Side-chain swaps in a nanobody designed against CcmA

The target was the bacterial cell shape determination protein CcmA: MKSESDLKIEKLLKKGVKIPNPESIEIGPEVDTNRISGDGVVIYSGCKIFGRSMLILQGSILGYEGPVTIESCQIGPHVELKGGFFRNAVFLKKSSMGSGANVREGTILEEESSGRPPRL

The starting nanobody, numbered sequentially like the target, was: QVQLVESGGGSVQAGGSLRLSCAASGNTLSGYVTGWFRQAPGKEREGVAALMAIFEVTYYADSVKGRFTVSLDNAKNTVYLQMNSLKPEDTALYYCAAVSDLLGLPGLEASDYDYWGQGTQVTVSA

Predicted structure:
């Protein structure tokens, strides 16, 4: 019997999302797979994705260096979240966050940002 | 609140080009999703193009991909629809629409938009 997370993962794979280890990731029940692009998106091992407002645009990469847990974030194109925890944040195109980052509510990260997010 | 006024419509022969403008007042479009819709006589309104300004992401209906381009001029607070290689089936009343909430993919559903212009007519003769 397939879980709701498993069914969502299958939809993402079918639309072109690259998930090297599909059994290792979790997609929450409120996540709308229509809001996750199938073009160039990669979700690496151990990532957990939650929240109704979750948005992931083309070319974005989650969890290359370690698992990403992410909730209700708006992820612009070509964003790289290398590992860590992110909640209620907006990531503009081509922004990047390193491993172990913890981004708190209300943060907007700009195109040229890298490294640790500012604390607000 | 944003108010939208379209312009740039007109008559053109097939193969020609037109640029539609949608000038906004009351708020800046940089915080909005902007869409172009069209309605031909006797047909349902359909989404043509959309722009998520904050992310610089565009969407196009399959029927116009490669021919139409949507863009935003922040200084003029105006979104454009550049229409190239026009066909008679592009004849329609064209509407600009906007919404401040973030929308997922795709951005071509009319019911997702809160603010609408009155429309500008495009007529493409054979």
């Amino acid at each position: 019997m397939k879980s709701e997370s498993d069914l969502k993962i299958e939809k993402l794979l079918k639309k072109g999302v690259k998930i090297p280890n599909p059994e290792s990731i979790e997609i929450g029940p409120e996540v709308d797979t229509n809001r996750i692009s199938g073009d160039g998106v990669v979700i690496y091992s151990g990532c957990k994705i939650f929240g109704r407002s979750m948005l992931i645009l083309q070319g974005s990469i989650l969890g290359y260096e370690g698992p990403v847990t992410i909730e209700s974030c708006q992820i612009g194109p070509h964003v790289e979240l290398k590992g860590g925890f992110f909640r209620n944040a907006v990531f503009l195109k081509k922004s990047s966050m390193g491993s172990g980052a913890n981004v708190r509510e209300g943060t907007i990260l700009e195109e040229e940002s890298s490294g640790r997010p500012p604390r607000l | 609140q944003v108010q939208l006024v379209e312009s740039g419509g007109g008559s053109v022969q097939a193969g020609g080009s037109l640029r539609l403008s949608c000038a906004a007042s009351g708020n800046t479009l940089s915080g909005y999703v902007t869409g172009w819709f069209r309605q031909a006589p006797g047909k349902e309104r359909e989404g043509v193009a959309a722009l998520m300004a904050i992310f610089e992401v565009t969407y196009y209906a399959d029927s116009v991909k490669g021919r139409f381009t949507v863009s935003l001029d922040n200084a003029k607070n105006t979104v454009y629809l550049q229409m190239n290689s026009l066909k008679p089936e592009d004849t329609a009343l064209y509407y600009c629409a906007a919404v401040s909430d973030l929308l997922g993919l795709p951005g071509l559903e009319a019911s997702d938009y809160d603010y609408w212009g009155q429309g500008t007519q495009v007529t493409v003769s054979a």

All structures and outcomes were computed predictions, and nothing was measured in a laboratory.

The starting design served as the initial template, the running best against which a variant was compared. The first variant was Phe55Trp + Gly104Tyr. The nanobody's Phe55, in CDR2, had rested against a largely nonpolar target patch of Leu55, Leu57, Gln74, Gly76, Pro77, Val90 and Leu92, while Gly104, in CDR3, grazed the target's Arg35. Computed binding went down. No reliable pose emerged, and either enlarged side chain may have crowded the interface.

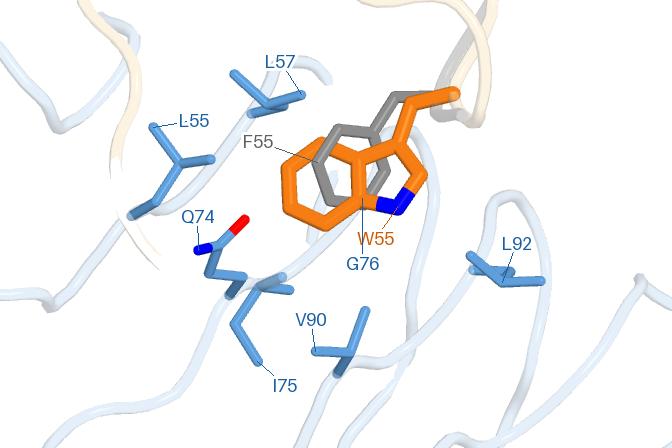
Phe55Trp near target Leu55, Leu57 and Leu92, with the old side chain gray, the new one orange and target residues blue. Each close-up shows one of several predicted models, with close polar atoms joined by dashes; a bond that most other predictions lack is treated as absent in the text.

Phe55Ile + Leu103Ala replaced the same ring and shortened a CDR3 leucine that had brushed the target's Arg35. The variant came out behind in the prediction, with no dependable placement. Isoleucine is hydrophobic, but its branched shape may have covered the patch less well than a flat ring.

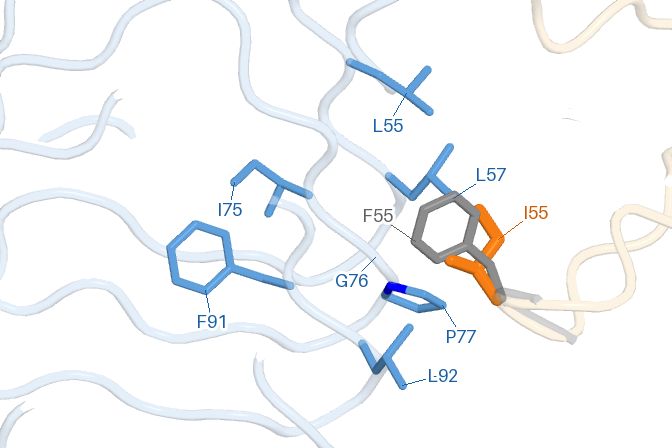
Phe55Ile overlaid on the template's pose, near target Leu55, Leu57 and Pro77.

Phe55Gln + Glu56Asp + Val57Trp + Leu102Ser reached further into CDR2. Glu56 had formed a salt bridge with the target's Lys93, Val57 had leaned on its Leu57 and Pro77, and Leu102, in CDR3, had skimmed its Gln74. The model rated this variant less likely to bind. Its position was uncertain, and with so much changed no individual swap could be blamed.

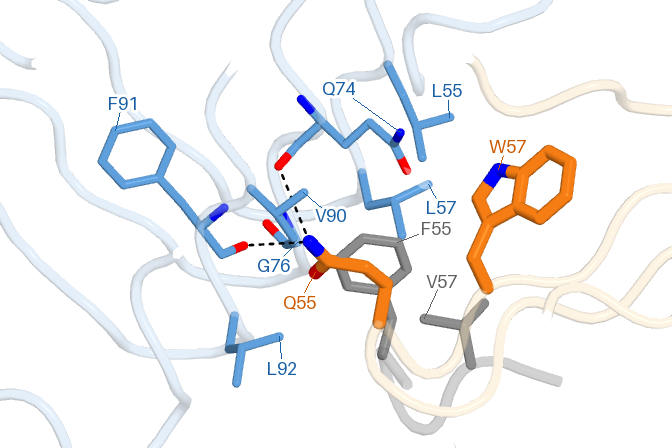
Phe55Gln and Val57Trp near target Leu55, Leu57 and Val90.

Glu56Asp + Val57Pro kept Phe55 but altered the salt-bridging glutamate and the valine beside the target's Pro77. The pair was predicted to weaken binding and gave no trustworthy pose. Aspartate retains the charge with less reach, and proline restricts the backbone, so either could have disturbed CDR2.

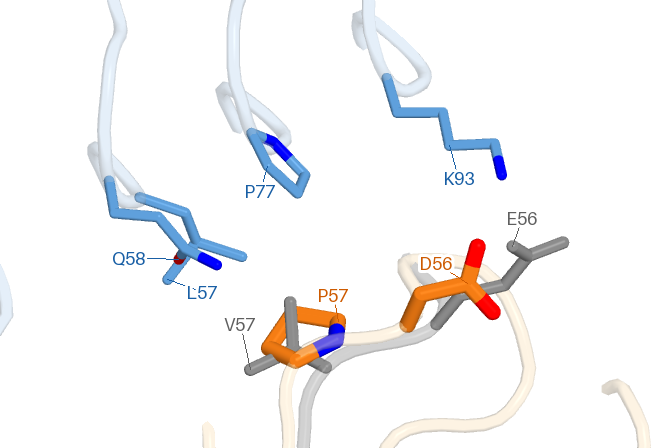
Val57Pro and Glu56Asp overlaid on the template's pose, near target Leu57, Pro77 and Lys93.

Glu56Gly + Leu103Gly removed the side chains that had paired with the target's Lys93 and grazed its Arg35. Computed binding fell, and the complex was poorly defined. Losing the salt bridge was a plausible cause, as was the flexibility that glycine adds.

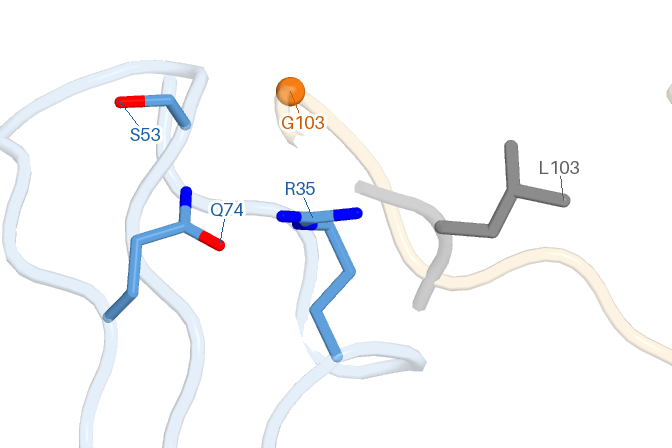
Leu103Gly overlaid on the template's pose, near target Arg35, Ser53 and Gln74.

Phe55Trp + Leu103Tyr enlarged both the ring on the nonpolar patch and the leucine at the edge of the target's Arg35. This variant also finished behind in the prediction, without a credible pose. Tryptophan had now fared poorly with different partner swaps, suggesting that the patch did not suit a larger ring.

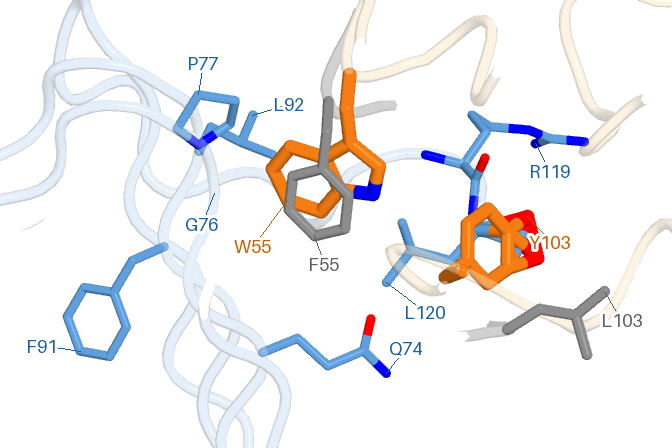
Phe55Trp and Leu103Tyr with target Gln74, Pro77, Leu92 and Arg119.

Phe55Tyr + Glu56Lys added a hydroxyl to the ring on the patch and reversed the charge facing the target's Lys93. By the model, binding became less likely, and no firm placement was found. Repulsion between the lysines could explain this, although burying a hydroxyl may also have been costly.

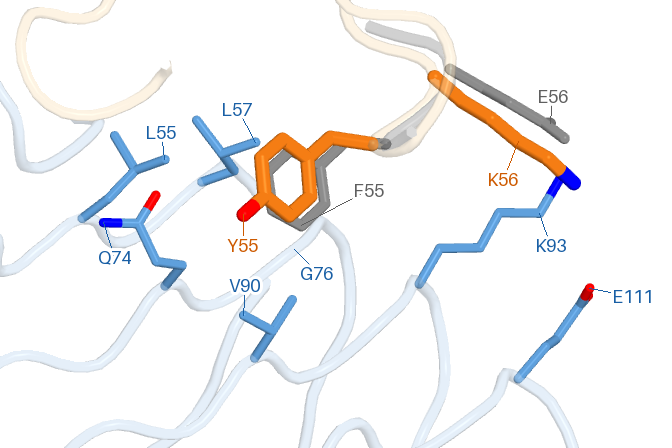
Phe55Tyr and Glu56Lys overlaid on the template's pose, near target Leu55, Val90 and Lys93.

Gly104Glu + Asp112Glu changed the glycine that grazed the target's Arg35 and a CDR3 aspartate with no lasting target contact. Computed binding went up sharply, and the variant became the template. Glu104 lay against the target's Asn34 and hydrogen-bonded to it, despite the like charge of Asp32 nearby, while Glu112 stayed off the target. The backbones of the nanobody's Leu102 and Leu105 gained hydrogen bonds to the target's Arg35 and the backbone of its Asn34, respectively. CDR3 seemed to have settled against this polar loop, though neither swap was tested alone.

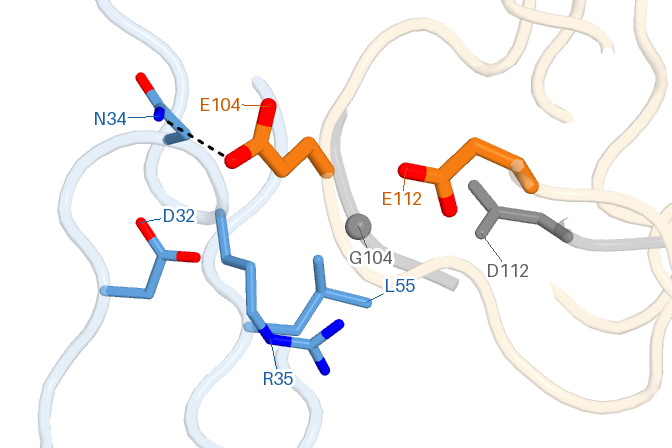
Gly104Glu and Asp112Glu, with target Asp32, Asn34 and Arg35.

Gly31Thr + Leu103Gly + Glu104His + Leu105Ile followed. Gly31, in CDR1, had no stable contact, Leu103 brushed the target's Asp32 and Arg35, and Glu104 bonded to its Asn34. Leu105, besides its backbone bond, had lain against the target's Arg35, Ser37 and Leu57. The variant came out far behind in the prediction, with no reliable pose. Rebuilding consecutive CDR3 residues probably disrupted their fit to the target loop.

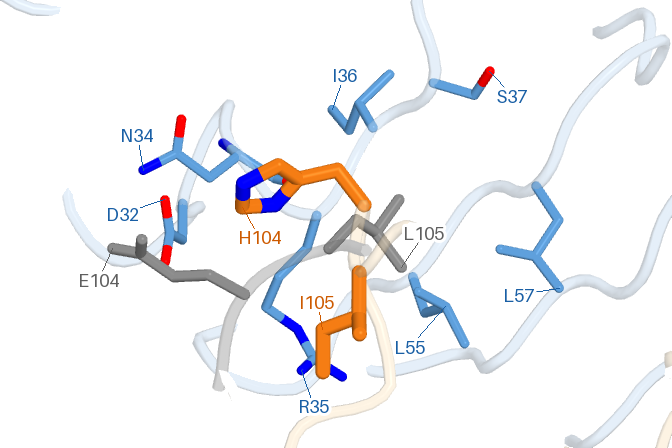
Leu105Ile and Glu104His near target Asn34, Arg35, Ser37 and Leu57.

Ile54Leu + Leu103Arg altered a CDR2 residue resting on the target's Leu92 and the leucine bordering its Asp32 and Arg35. The swaps were predicted to strengthen binding, and both entered the template. Leu54 still met Leu92, and Arg103 made only the same glancing contacts, so the contacts did not explain the gain.

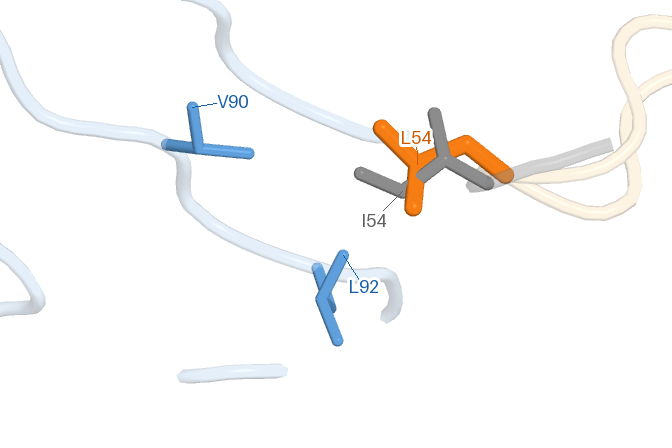
Ile54Leu near target Val90 and Leu92.

Leu54Glu + Glu56Thr replaced the leucine on the target's Leu92 and the glutamate that both lay along and paired with its Lys93. Computed binding dropped steeply, leaving the placement uncertain. A charge beside a hydrophobic residue and the loss of a salt bridge were both likely penalties.

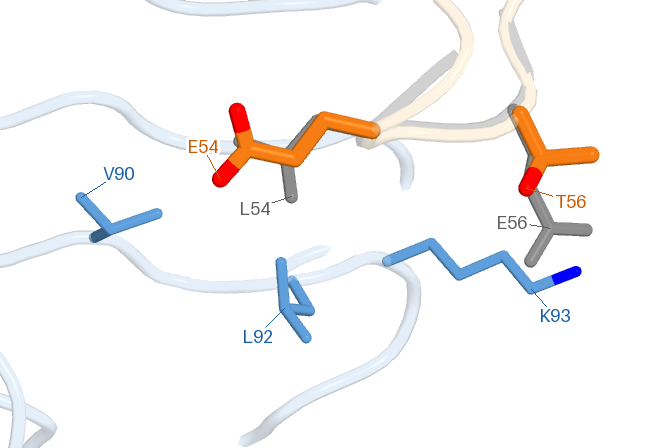
Leu54Glu and Glu56Thr overlaid on the template's pose, near target Val90, Leu92 and Lys93.

Leu54Ile + Glu56Asp + Arg103Ile + Leu105Met changed the CDR2 partners of the target's Leu92 and Lys93, the arginine near its Asp32, and the leucine spanning its Arg35, Ser37 and Leu57. The model judged the variant much less likely to bind and could not place it with confidence. Every variant carrying Asp56 had lost ground, consistent with a need for glutamate's length, but always alongside other swaps.

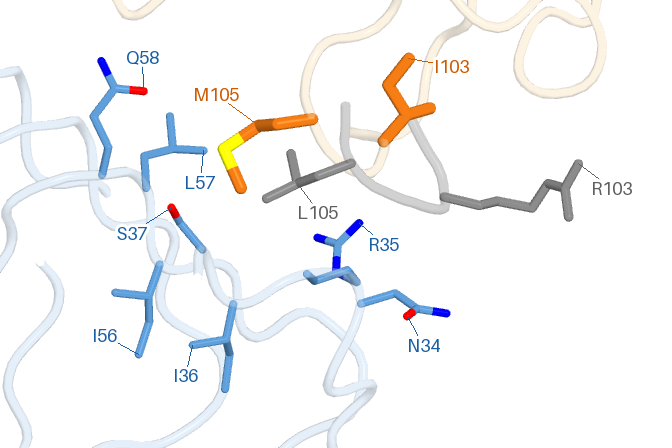
Leu105Met and Arg103Ile near target Asn34, Arg35, Ser37 and Leu57.

Phe55Tyr + Leu102Glu modified the ring on the patch and the leucine whose backbone bonded to the target's Arg35. This was predicted to weaken binding greatly, and no convincing pose remained. Since Glu56 was intact this time, suspicion of the tyrosine hydroxyl grew, although Glu102 could equally have unsettled CDR3.

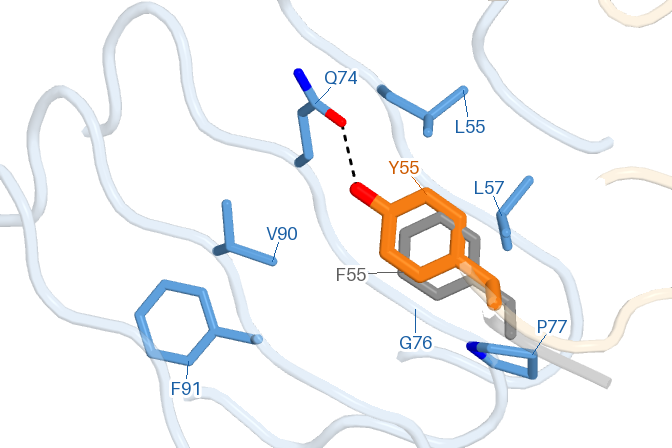
Phe55Tyr near target Leu55, Leu57, Pro77 and Val90.

Glu56Ser + Asp101Glu replaced the partner of the target's Lys93 and lengthened a CDR3 aspartate that just reached its Arg35. The variant fell far behind in the prediction. Ser56 still touched Lys93 but could not form the salt bridge, whereas Glu101 gained one with Arg35. The new ion pair apparently did not make up for the old, pointing to the value of an acid at position 56.

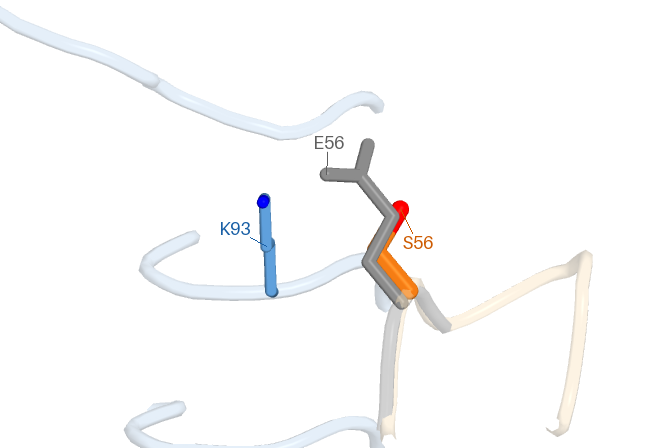
Glu56Ser beside target Lys93.

Met52Tyr + Phe55Val + Val57Ser + Tyr59His recast much of CDR2. Met52 had rested on the target's Leu57, Phe55 on the patch and Val57 on its Gln58 and Pro77, while Tyr59 skimmed its Leu57 and Gln58. Computed binding went down heavily, with no dependable pose. The smaller residues at 55 and 57 probably gave up too much hydrophobic contact.

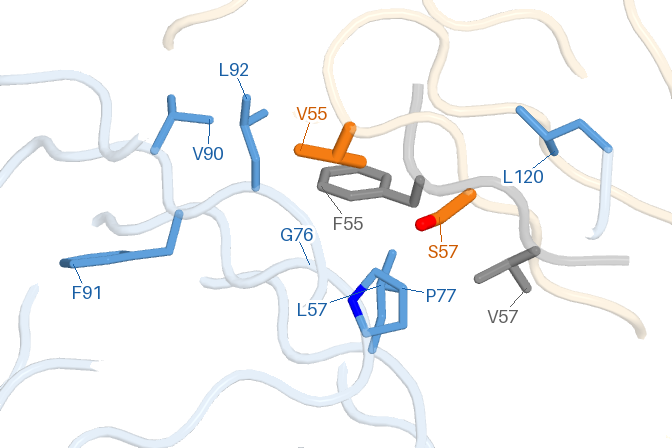
Phe55Val and Val57Ser near target Leu57, Pro77 and Leu92.

Val33Thr + Pro106Asp + Glu109Lys + Ala110Pro changed CDR1 and CDR3 residues that had no persistent contact with the target. The variant came out ahead in the prediction and became the template. The new residues also stayed off the target, and the nanobody's Leu105 lost its backbone bond to the target's Asn34. The contacts left the gain unexplained, though a shift in loop shape was possible.

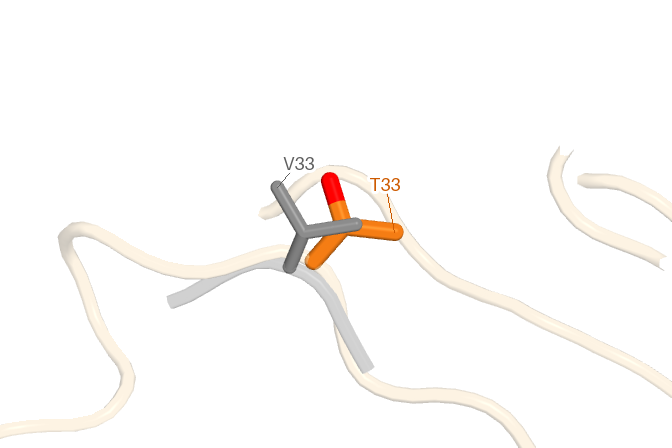
Val33Thr, with no target residue close enough to be drawn.

Phe55Asn + Val57Phe + Asp101Phe + Arg103His replaced the ring on the patch, the valine on the target's Pro77, an aspartate now salt-bridged to its Arg35, and the arginine brushing its Asn34 and Arg35. By the model, this variant was far less likely to bind, and its pose was unreliable. Putting a small amide on the nonpolar patch and removing an ion pair probably both contributed.

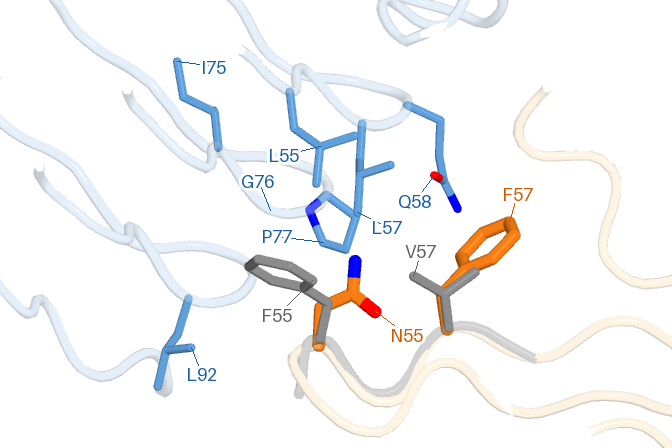
Phe55Asn and Val57Phe overlaid on the template's pose, near target Leu55, Leu57 and Pro77.

The best design overall therefore carried Val33Thr + Ile54Leu + Leu103Arg + Gly104Glu + Pro106Asp + Glu109Lys + Ala110Pro + Asp112Glu. It had a confidently modelled interface and came out far ahead of the start in the prediction.

Its sequence was: QVQLVESGGGSVQAGGSLRLSCAASGNTLSGYTTGWFRQAPGKEREGVAALMALFEVTYYADSVKGRFTVSLDNAKNTVYLQMNSLKPEDTALYYCAAVSDLRELDGLKPSEYDYWGQGTQVTVSA

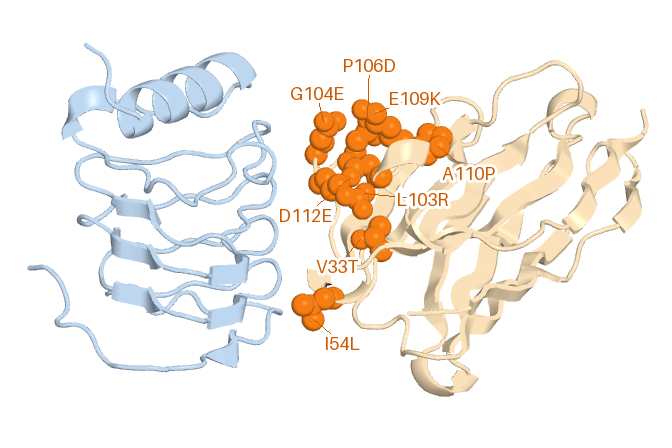
The final complex, with the target pale blue, the nanobody pale orange and side chains that differ from the start as orange spheres.

The predictions favored a hydrophobic CDR2 face with acidic residues nearby. On the nanobody, this meant phenylalanine at 55 covering the target's nonpolar patch, supported by Met52 on target Leu57, Leu54 on Leu92 and Val57 on Pro77. Glutamate at 56 paired with the target's Lys93, and aspartate at 101 with its Arg35. In CDR3, leucine at 105 lay across the target's Arg35, Ile36, Ser37 and Leu57. Glutamate at 104 accompanied the large gain, although its bond to the target's Asn34 was not among the final design's main contacts.

Because swaps always came in groups, these preferences remained inferences. The predictions argued against larger, smaller or more polar replacements for Phe55, against shortening, neutralizing or reversing the acid at 56, and against a charge at 54. They favored keeping Phe55, Glu56 and Val57 intact while varying the edges of the interface and the loop positions behind it.